# Minibinder designs against a putative amidase domain-containing protein

The target was a putative amidase domain-containing protein from Bacillota.

Target sequence: MGAYDREKVVYYADKWWNSYNPRFRHFEDDCTNYVSQCLFAGGAPMTYAANRSGWWYKGNGSKSDSWSFSWTVAHNLRWFLEVNKRGLTATVVSSAGQLTIGDVICYDFDGDGKWQHNTIVTAIDSSGMPLVNAHSINSKKRYWSYQDSSAWTPNIQYKFFHISDSFKF

Starting binder: QKMTIEELRKKVAEKMFEKIQENPEWQDAAGVLFGLPDESGNYALDFDTSDELYEALLQFNREDLEYVLEMV

Here is the predicted structure of the unmutated complex.
Amino acid sequence: MGAYDREKVVYYADKWWNSYNPRFRHFEDDCTNYVSQCLFAGGAPMTYAANRSGWWYKGNGSKSDSWSFSWTVAHNLRWFLEVNKRGLTATVVSSAGQLTIGDVICYDFDGDGKWQHNTIVTAIDSSGMPLVNAHSINSKKRYWSYQDSSAWTPNIQYKFFHISDSFKF
Amino acid sequence: QKMTIEELRKKVAEKMFEKIQENPEWQDAAGVLFGLPDESGNYALDFDTSDELYEALLQFNREDLEYVLEMV
């Protein structure tokens, strides 16, 4: 069993929020890849599975790298975090105020069941609310609700994942 | 004592289908989490019967089926 190091998560997130770690491929739509790297920096173990399922990345930034869908696709990570039982596990909580640094928020901007974005919590403000880092529109210490985003709609759904403090390998 | 791989596959397919019937969002979870393609090879899937799930699971070895069974 390994411990989740939330301070390492924040350090990694703040180092790379506006740049790309060359040990990984980067993408135009990079939000999930960035969050996955942050979780991994905190000690979250990979889960290898067939058909690009699970949560894993193989390689060192070259064209030969490979990865699971959940490592790079927002919709896939959202479902992986909800249902996975080994390694990187999380608990769904009902409000943003229940989150702490190193936790993950997933966004369905249109409310249609297609999850489009993920963020990593890197600070808690004076009101107890999470501030997040993200890629794609690269953001540091942004207010969690994304109400200032052009993608935001009144039908938005959020999913709040409190990442486990320790992991079973 | 052990289930045959065919019995295990059938059990997994039936339990996945039960999950989908209880919560239709599980169509997405099944496709996404377990790498199950639709007829077109897309993971955003509509499984209308447990037989369709059984067919999709034919490619799975015992270890993969046991992993899926743990989640359903």
């Amino acid at each position: 069993m390994g411990a989740y190091d939330r301070e390492k998560v924040v350090y990694y997130a703040d180092k790379w929020w506006n740049s790309y770690n060359p040990r990984f491929r980067h993408f135009e739509d990079d939000c999930t890849n960035y969050v996955s790297q942050c979780l991994f920096a905190g000690g979250a173990p990979m889960t290898y599975a067939a058909n690009r399922s699970g949560w894993w990345y193989k390689g060192n930034g070259s064209k030969s790298d490979s990865w699971s869908f959940s490592w790079t696709v927002a919709h896939n990570l959202r479902w992986f975090l909800e249902v996975n039982k080994r390694g990187l596990t999380a608990t769904v909580v009902s409000s943003a105020g229940q989150l702490t640094i190193g936790d993950v928020i997933c966004y369905d901007f249109d409310g249609d069941g297609k999850w489009q974005h993920n963020t990593i919590v890197t600070a808690i403000d004076s009101s107890g609310m999470p501030l997040v880092n993200a890629h794609s529109i690269n953001s540091k210490k942004r207010y969690w609700s994304y109400q200032d985003s052009s993608a935001w709609t009144p039908n938005i759904q959020y999913k709040f994942f409190h990442i486990s403090d320790s992991f079973k390998f | 004592q052990k289930m045959t791989i065919e019995e295990l596959r059938k059990k997994v397919a039936e339990k996945m289908f039960e999950k989908i019937q209880e919560n239709p969002e599980w169509q997405d979870a099944a496709g996404v989490l377990f790498g199950l393609p639709d007829e077109s090879g897309n993971y955003a899937l509509d499984f209308d019967t447990s037989d369709e799930l059984y067919e999709a699971l034919l490619q799975f070895n015992r270890e993969d089926l046991e992993y899926v069974l743990e989640m359903v």

All structures and binding outcomes here were predicted from models, and none was measured.

## 1. p.Leu33Trp

In our computational screen, p.Leu33Trp was predicted to weaken binding relative to the starting binder. Leu33, in the binder's second helix, had rested against target Val83. With tryptophan there, the design had no reliable placement on the target. The site may have suited leucine's compact, greasy shape better than a broad indole ring. The starting binder remained the current lead.

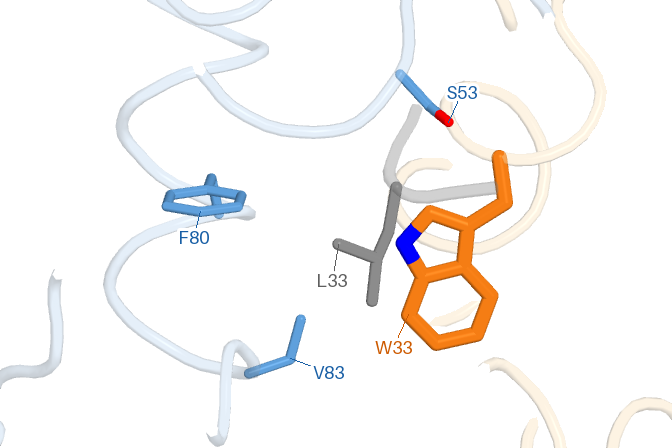
Superimposed view of p.Leu33Trp near target Ser53, Phe80 and Val83, with the old side chain gray, the new one orange and target residues blue. Here and below, any dashes link polar atoms that lie close in one sampled model; only those that persist from model to model count as bonds in the text.

## 2. p.Leu33Asn

The modelled effect of p.Leu33Asn was reduced binding relative to the current lead. Asparagine is close to leucine in size but offers a polar amide to target Val83, which has no side-chain group to pair with it. Again the binding position was uncertain. Together, the two swaps suggested that both shape and hydrophobicity mattered here, and Leu33 stayed.

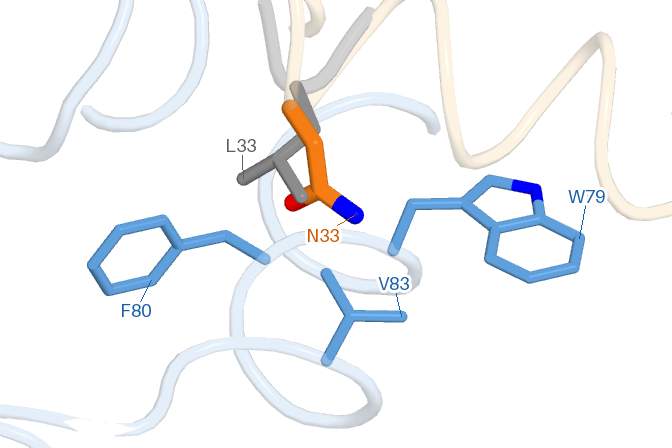
Superimposed view of p.Leu33Asn beside target Trp79, Phe80 and Val83.

## 3. p.Gly35Ser

Compared with the current lead, p.Gly35Ser gave about equivalent predicted binding. Gly35, in a binder loop, had only grazed target Asn51 and Ser53. Serine settled against Asn51 and hydrogen-bonded to its backbone. That bond may merely have offset the cost of displacing water or restricting the loop. The swap was not kept.

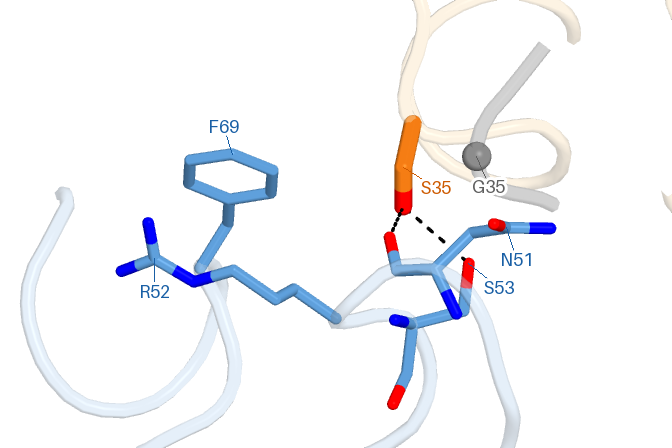
Close-up of p.Gly35Ser with target Asn51, Arg52, Ser53 and Phe69.

## 4. p.Trp26Met

The swap p.Trp26Met was predicted to weaken binding. Trp26, in the binder's second helix, had lain against target Val83, and the methionine design could not be placed with confidence. Methionine is also hydrophobic, but a thin, flexible chain probably could not supply the broad, rigid surface of the ring. Trp26 was retained.

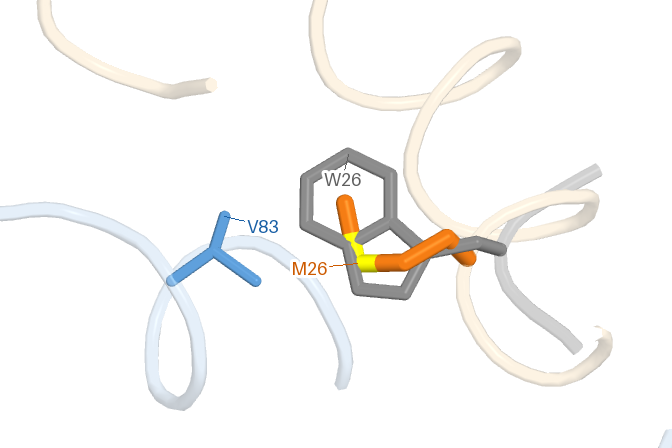
Close-up of p.Trp26Met next to target Val83.

## 5. p.Ser40His

With p.Ser40His, predicted target engagement improved over the current lead. Ser40, in a binder loop, had made no consistent contact with the target, while the longer histidine just reached target Val73. So light a touch did not explain the gain well, and an effect on loop shape was possible. This design became the current lead.

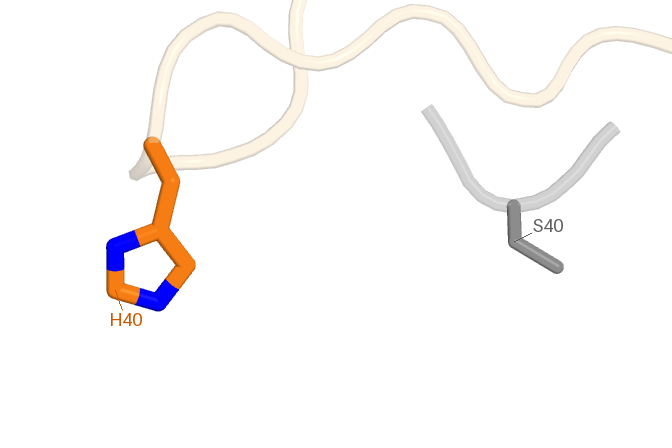
Superimposed view of p.Ser40His, with no target residue near enough to be drawn.

## 6. p.Met71Phe

Against the current lead, p.Met71Phe produced much looser binding in the model. Met71, in the binder's fourth helix, had fitted against target Val83, Asn84 and Lys85. Phenylalanine left the design without a dependable binding position. Methionine can bend to follow an uneven surface, which a rigid ring perhaps could not do. Met71 stayed.

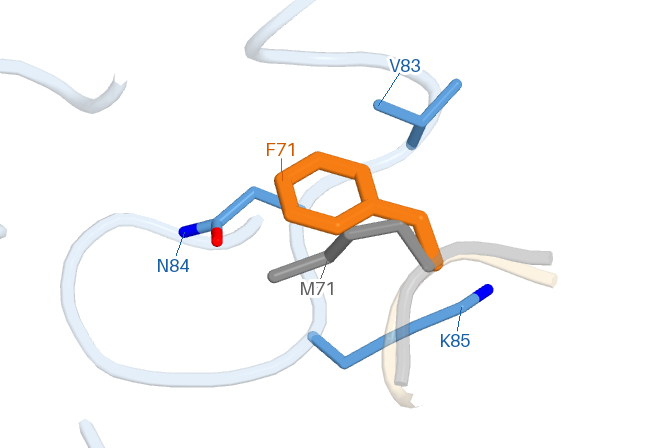
Close-up of p.Met71Phe with target Val83, Asn84 and Lys85.

## 7. p.Ser50Ala

In the computational screen, p.Ser50Ala was predicted to weaken binding sharply. Neither residue at this position in the binder's third helix made lasting contact with the target, and binder Tyr43 even gained contact with target Phe69. The contacts therefore did not account for the loss. The serine hydroxyl may have supported the binder's own fold, and it was kept.

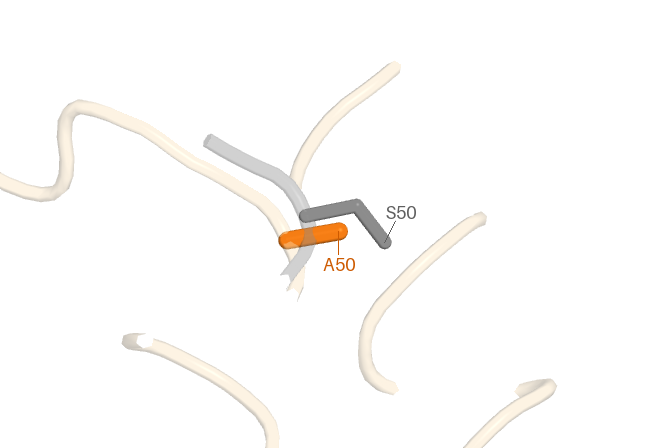
Close-up of p.Ser50Ala, with no target residue near enough to be drawn.

## 8. p.Glu25Phe

Modelled engagement with p.Glu25Phe was greatly reduced relative to the current lead. Glu25, in the binder's second helix, had leaned on target Trp79. An aromatic partner for tryptophan can look attractive, but this design had no trustworthy placement. Glutamate may have fitted because its flexible stem could lie along the ring while its charge stayed in water. The swap was dropped.

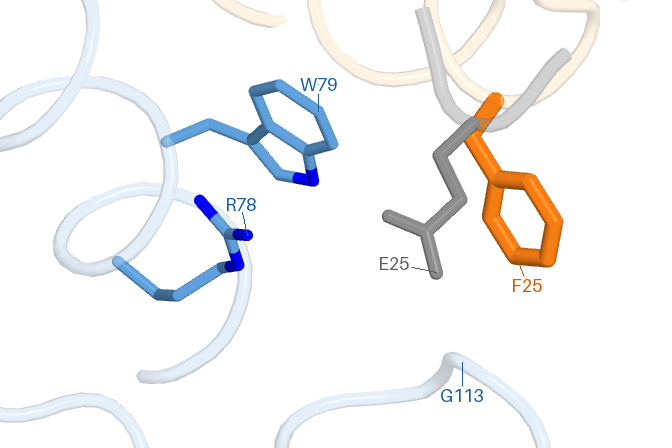
Close-up of p.Glu25Phe with target Arg78, Trp79 and Gly113.

## 9. p.Tyr67Trp

Compared with the current lead, p.Tyr67Trp produced much tighter predicted binding. Tyr67, in the binder's fourth helix, had contacted target Thr47 and Ala49. Tryptophan kept both, extended to target Ser53, Gly54 and Phe80, and hydrogen-bonded to target Asn84. The larger ring apparently filled space that tyrosine had left open, while its NH offered a donor for the polar contact.

Elsewhere, binder Asp28 gained a hydrogen bond to target Trp79, binder Tyr43 met target Phe69, and binder Phe60 met target Ala50. This design, carrying His40 and Trp67, became the current lead.

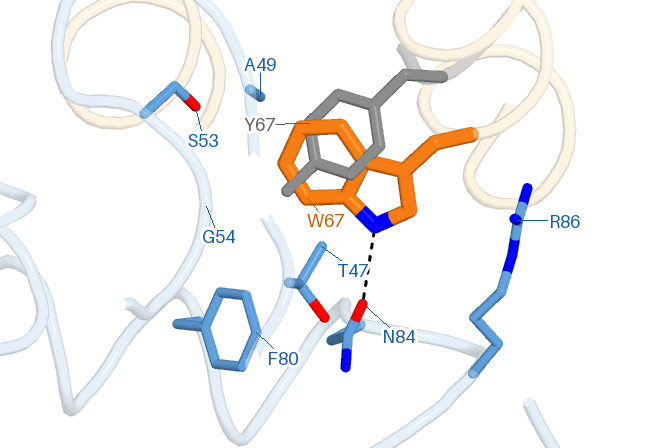
Close-up of p.Tyr67Trp among target Thr47, Ala49, Ser53, Gly54, Phe80 and Asn84.

## 10. p.Leu33Asp

The screen predicted that p.Leu33Asp would weaken binding severely. In the current lead, Leu33 lay against target Val83 and its backbone hydrogen-bonded to target Ser53. The aspartate design had no convincing placement. Burying a charge beside valine was probably costly, consistent with the need for a medium-sized nonpolar residue suggested by tryptophan and asparagine. Leu33 stayed.

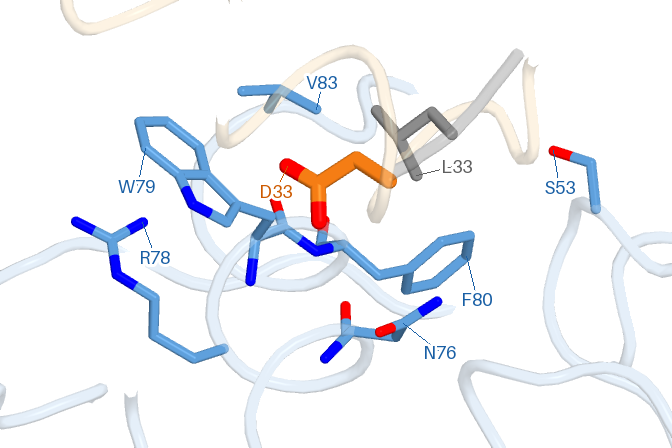
Superimposed view of p.Leu33Asp near target Ser53, Trp79, Phe80 and Val83.

## 11. p.Asp64Leu

The computed effect of p.Asp64Leu was a large drop in binding. Asp64, in the binder's fourth helix, had sat against target Ala49 and hydrogen-bonded to the backbone of target Ala50. Leucine's side chain cannot make that bond, and the design's position became uncertain. Although the neighbors were alanines, their backbone seemed to call for a polar partner. Asp64 was retained.

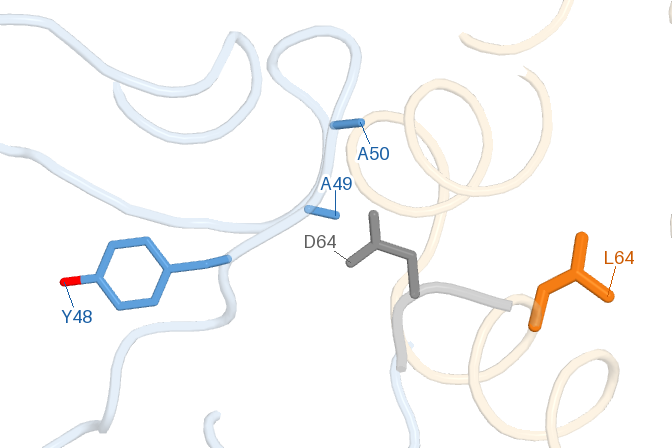
Superimposed view of p.Asp64Leu with target Tyr48, Ala49 and Ala50.

## 12. p.Pro37Ser

Set against the current lead, p.Pro37Ser gave tighter predicted binding. Pro37, in a binder loop, had rested on target Phe69, whereas serine hydrogen-bonded to target Asn76. Binder Glu39 also formed a salt bridge with target Arg52, while binder Tyr43 lost contact with target Phe69. Removing proline's constraint may have let the loop settle where both polar contacts were possible. This design became the current lead, adding Ser37 to His40 and Trp67.

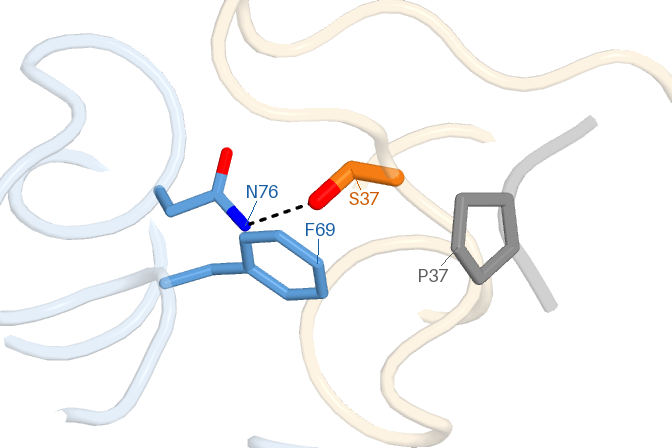
Superimposed view of p.Pro37Ser with target Phe69 and Asn76.

## 13. p.His40Ile

In the screen, p.His40Ile was predicted to leave binding about unchanged. Like histidine, isoleucine only brushed target Val73, and binder Ser37 picked up contact with target Phe69. The similar result from such different side chains suggested that this loop position did not depend on histidine's particular chemistry. His40 was kept.

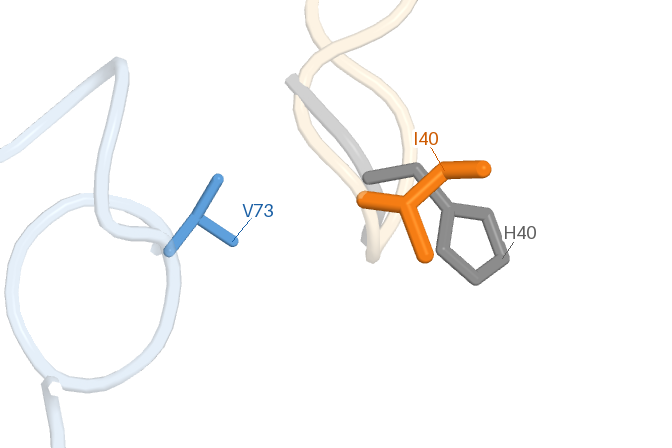
Close-up of p.His40Ile beside target Val73.

## 14. p.Asp64Met

With p.Asp64Met, predicted engagement fell far below that of the current lead. Aspartate's contact with target Ala49 and its bond to the backbone of target Ala50 gave way to an unreliable placement. Flexible methionine fared as badly as branched leucine, which pointed to the missing short, polar carboxylate as the likely cause. Asp64 stayed.

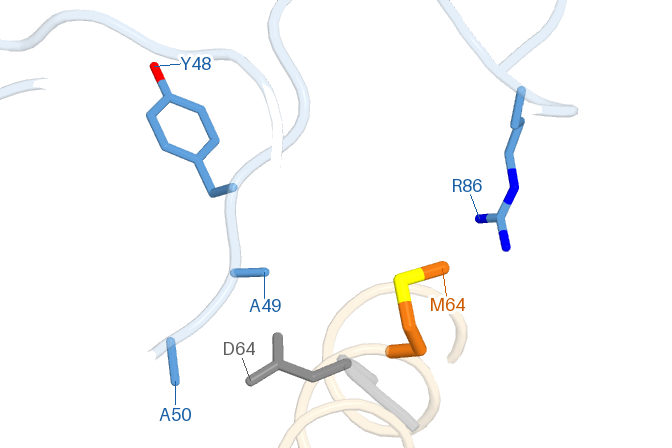
Superimposed view of p.Asp64Met near target Tyr48, Ala49, Ala50 and Arg86.

## 15. p.Ala29Pro

Compared with the current lead, p.Ala29Pro produced far looser modelled binding. Proline, like Ala29 in the binder's second helix, touched target Trp79, but the binder shifted position. Binder Glu25 lost target Trp79, binder Leu33 lost target Val83, and binder Glu39 lost its salt bridge to target Arg52. Proline lacks the backbone NH that a helix uses, so it probably distorted the segment presenting these contacts. The swap was discarded.

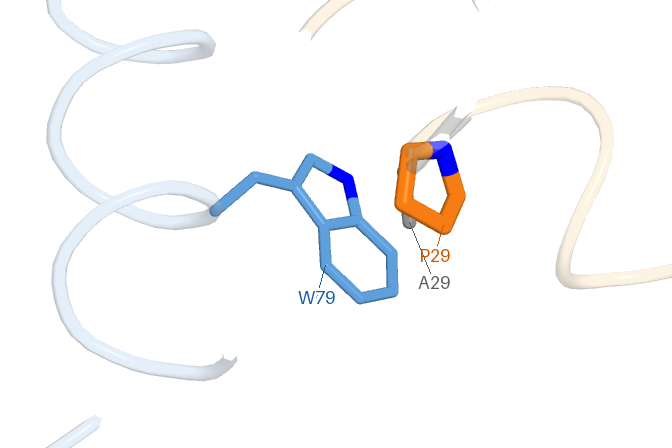
Close-up of p.Ala29Pro against target Trp79.

## 16. p.Phe60Tyr

The swap p.Phe60Tyr was predicted to weaken binding. Phe60, in a binder loop, had lain against target Ala50 and Asn51. Tyrosine kept both contacts and added a hydrogen bond to target Ser53, which binder Trp67 also touched in this design. These gains did not explain the outcome, though taking the hydroxyl out of water may have cost more than the bond returned. Phe60 was retained.

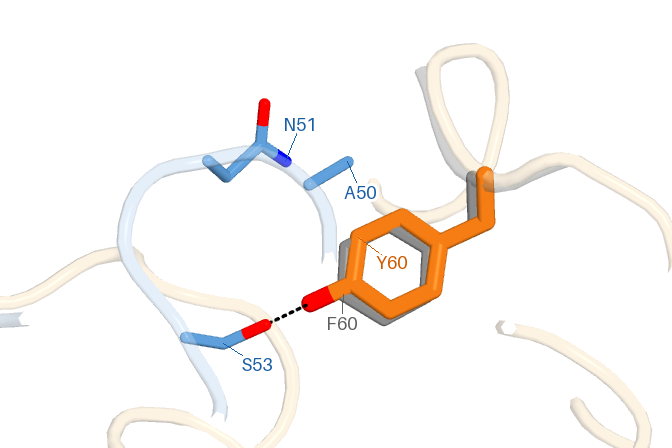
Close-up of p.Phe60Tyr with target Ala50, Asn51 and Ser53.

## 17. p.Met71Lys

The predicted effect of p.Met71Lys was greatly reduced binding. Met71 had nestled against target Val83 and Asn84, and the lysine design could not be positioned reliably. Lysine is flexible too, but it brings a positive charge to a patch beside target Lys85 and Arg86. With the phenylalanine result, this suggested that the site preferred a side chain both pliable and uncharged. Met71 stayed.

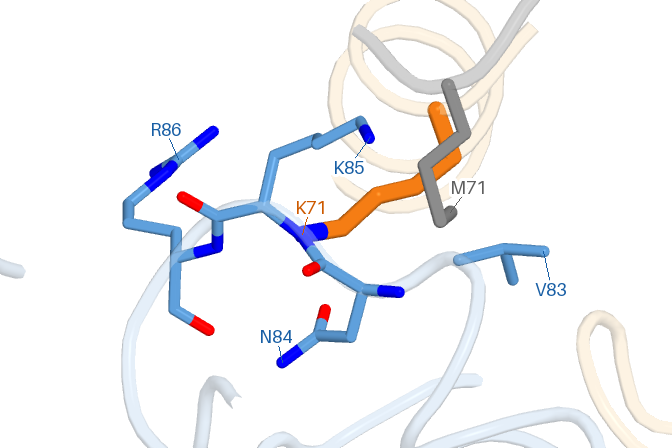
Superimposed view of p.Met71Lys with target Val83, Asn84, Lys85 and Arg86.

## The best design and what the target favored

The best design was p.Pro37Ser/p.Ser40His/p.Tyr67Trp. It was predicted to bind far better than the starting binder, with a confidently modelled interface.

Final binder: QKMTIEELRKKVAEKMFEKIQENPEWQDAAGVLFGLSDEHGNYALDFDTSDELYEALLQFNREDLEWVLEMV

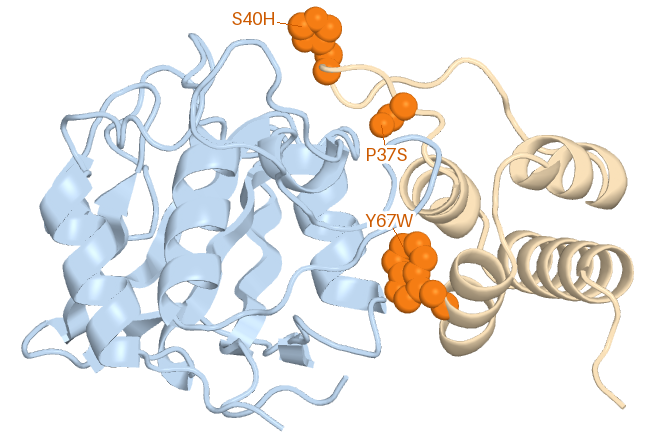
The whole final complex, with the target pale blue, the binder pale orange and side chains that differ from the start as orange spheres.

The predictions favored a closely fitted second helix along target Trp79 and Val83. Binder Glu25, Asp28, Ala29 and Val32 lined the tryptophan, while binder Trp26 and Leu33 covered the valine. Among the residues tried, the preferences were flexible glutamate at 25, a large ring at 26, helix-friendly alanine at 29 and a medium-sized hydrophobe at 33.

In the binder's fourth helix, they favored tryptophan at 67, spanning target Thr47, Ala49, Gly54 and Phe80 and bonding to target Asn84. They also favored aspartate at 64 for the backbone of target Ala50, and pliable, neutral methionine at 71 against target Val83 and Asn84. Binder Glu70, never varied, paired with target Arg86.

In the binder's loops, small, polar Ser37 suited target Asn76, Glu39 paired with target Arg52, and an unsubstituted ring at 60 suited target Ala50 and Asn51. Position 40 took histidine or isoleucine about equally well.

The predictions argued against polar or oversized residues at binder position 33, hydrophobes at 64, phenylalanine at 25, a ring or positive charge at 71, and proline at 29. They also favored keeping binder Ser50 despite its lack of steady target contact. An added hydrogen bond was not enough in itself, since those at binder positions 35 and 60 brought no predicted gain.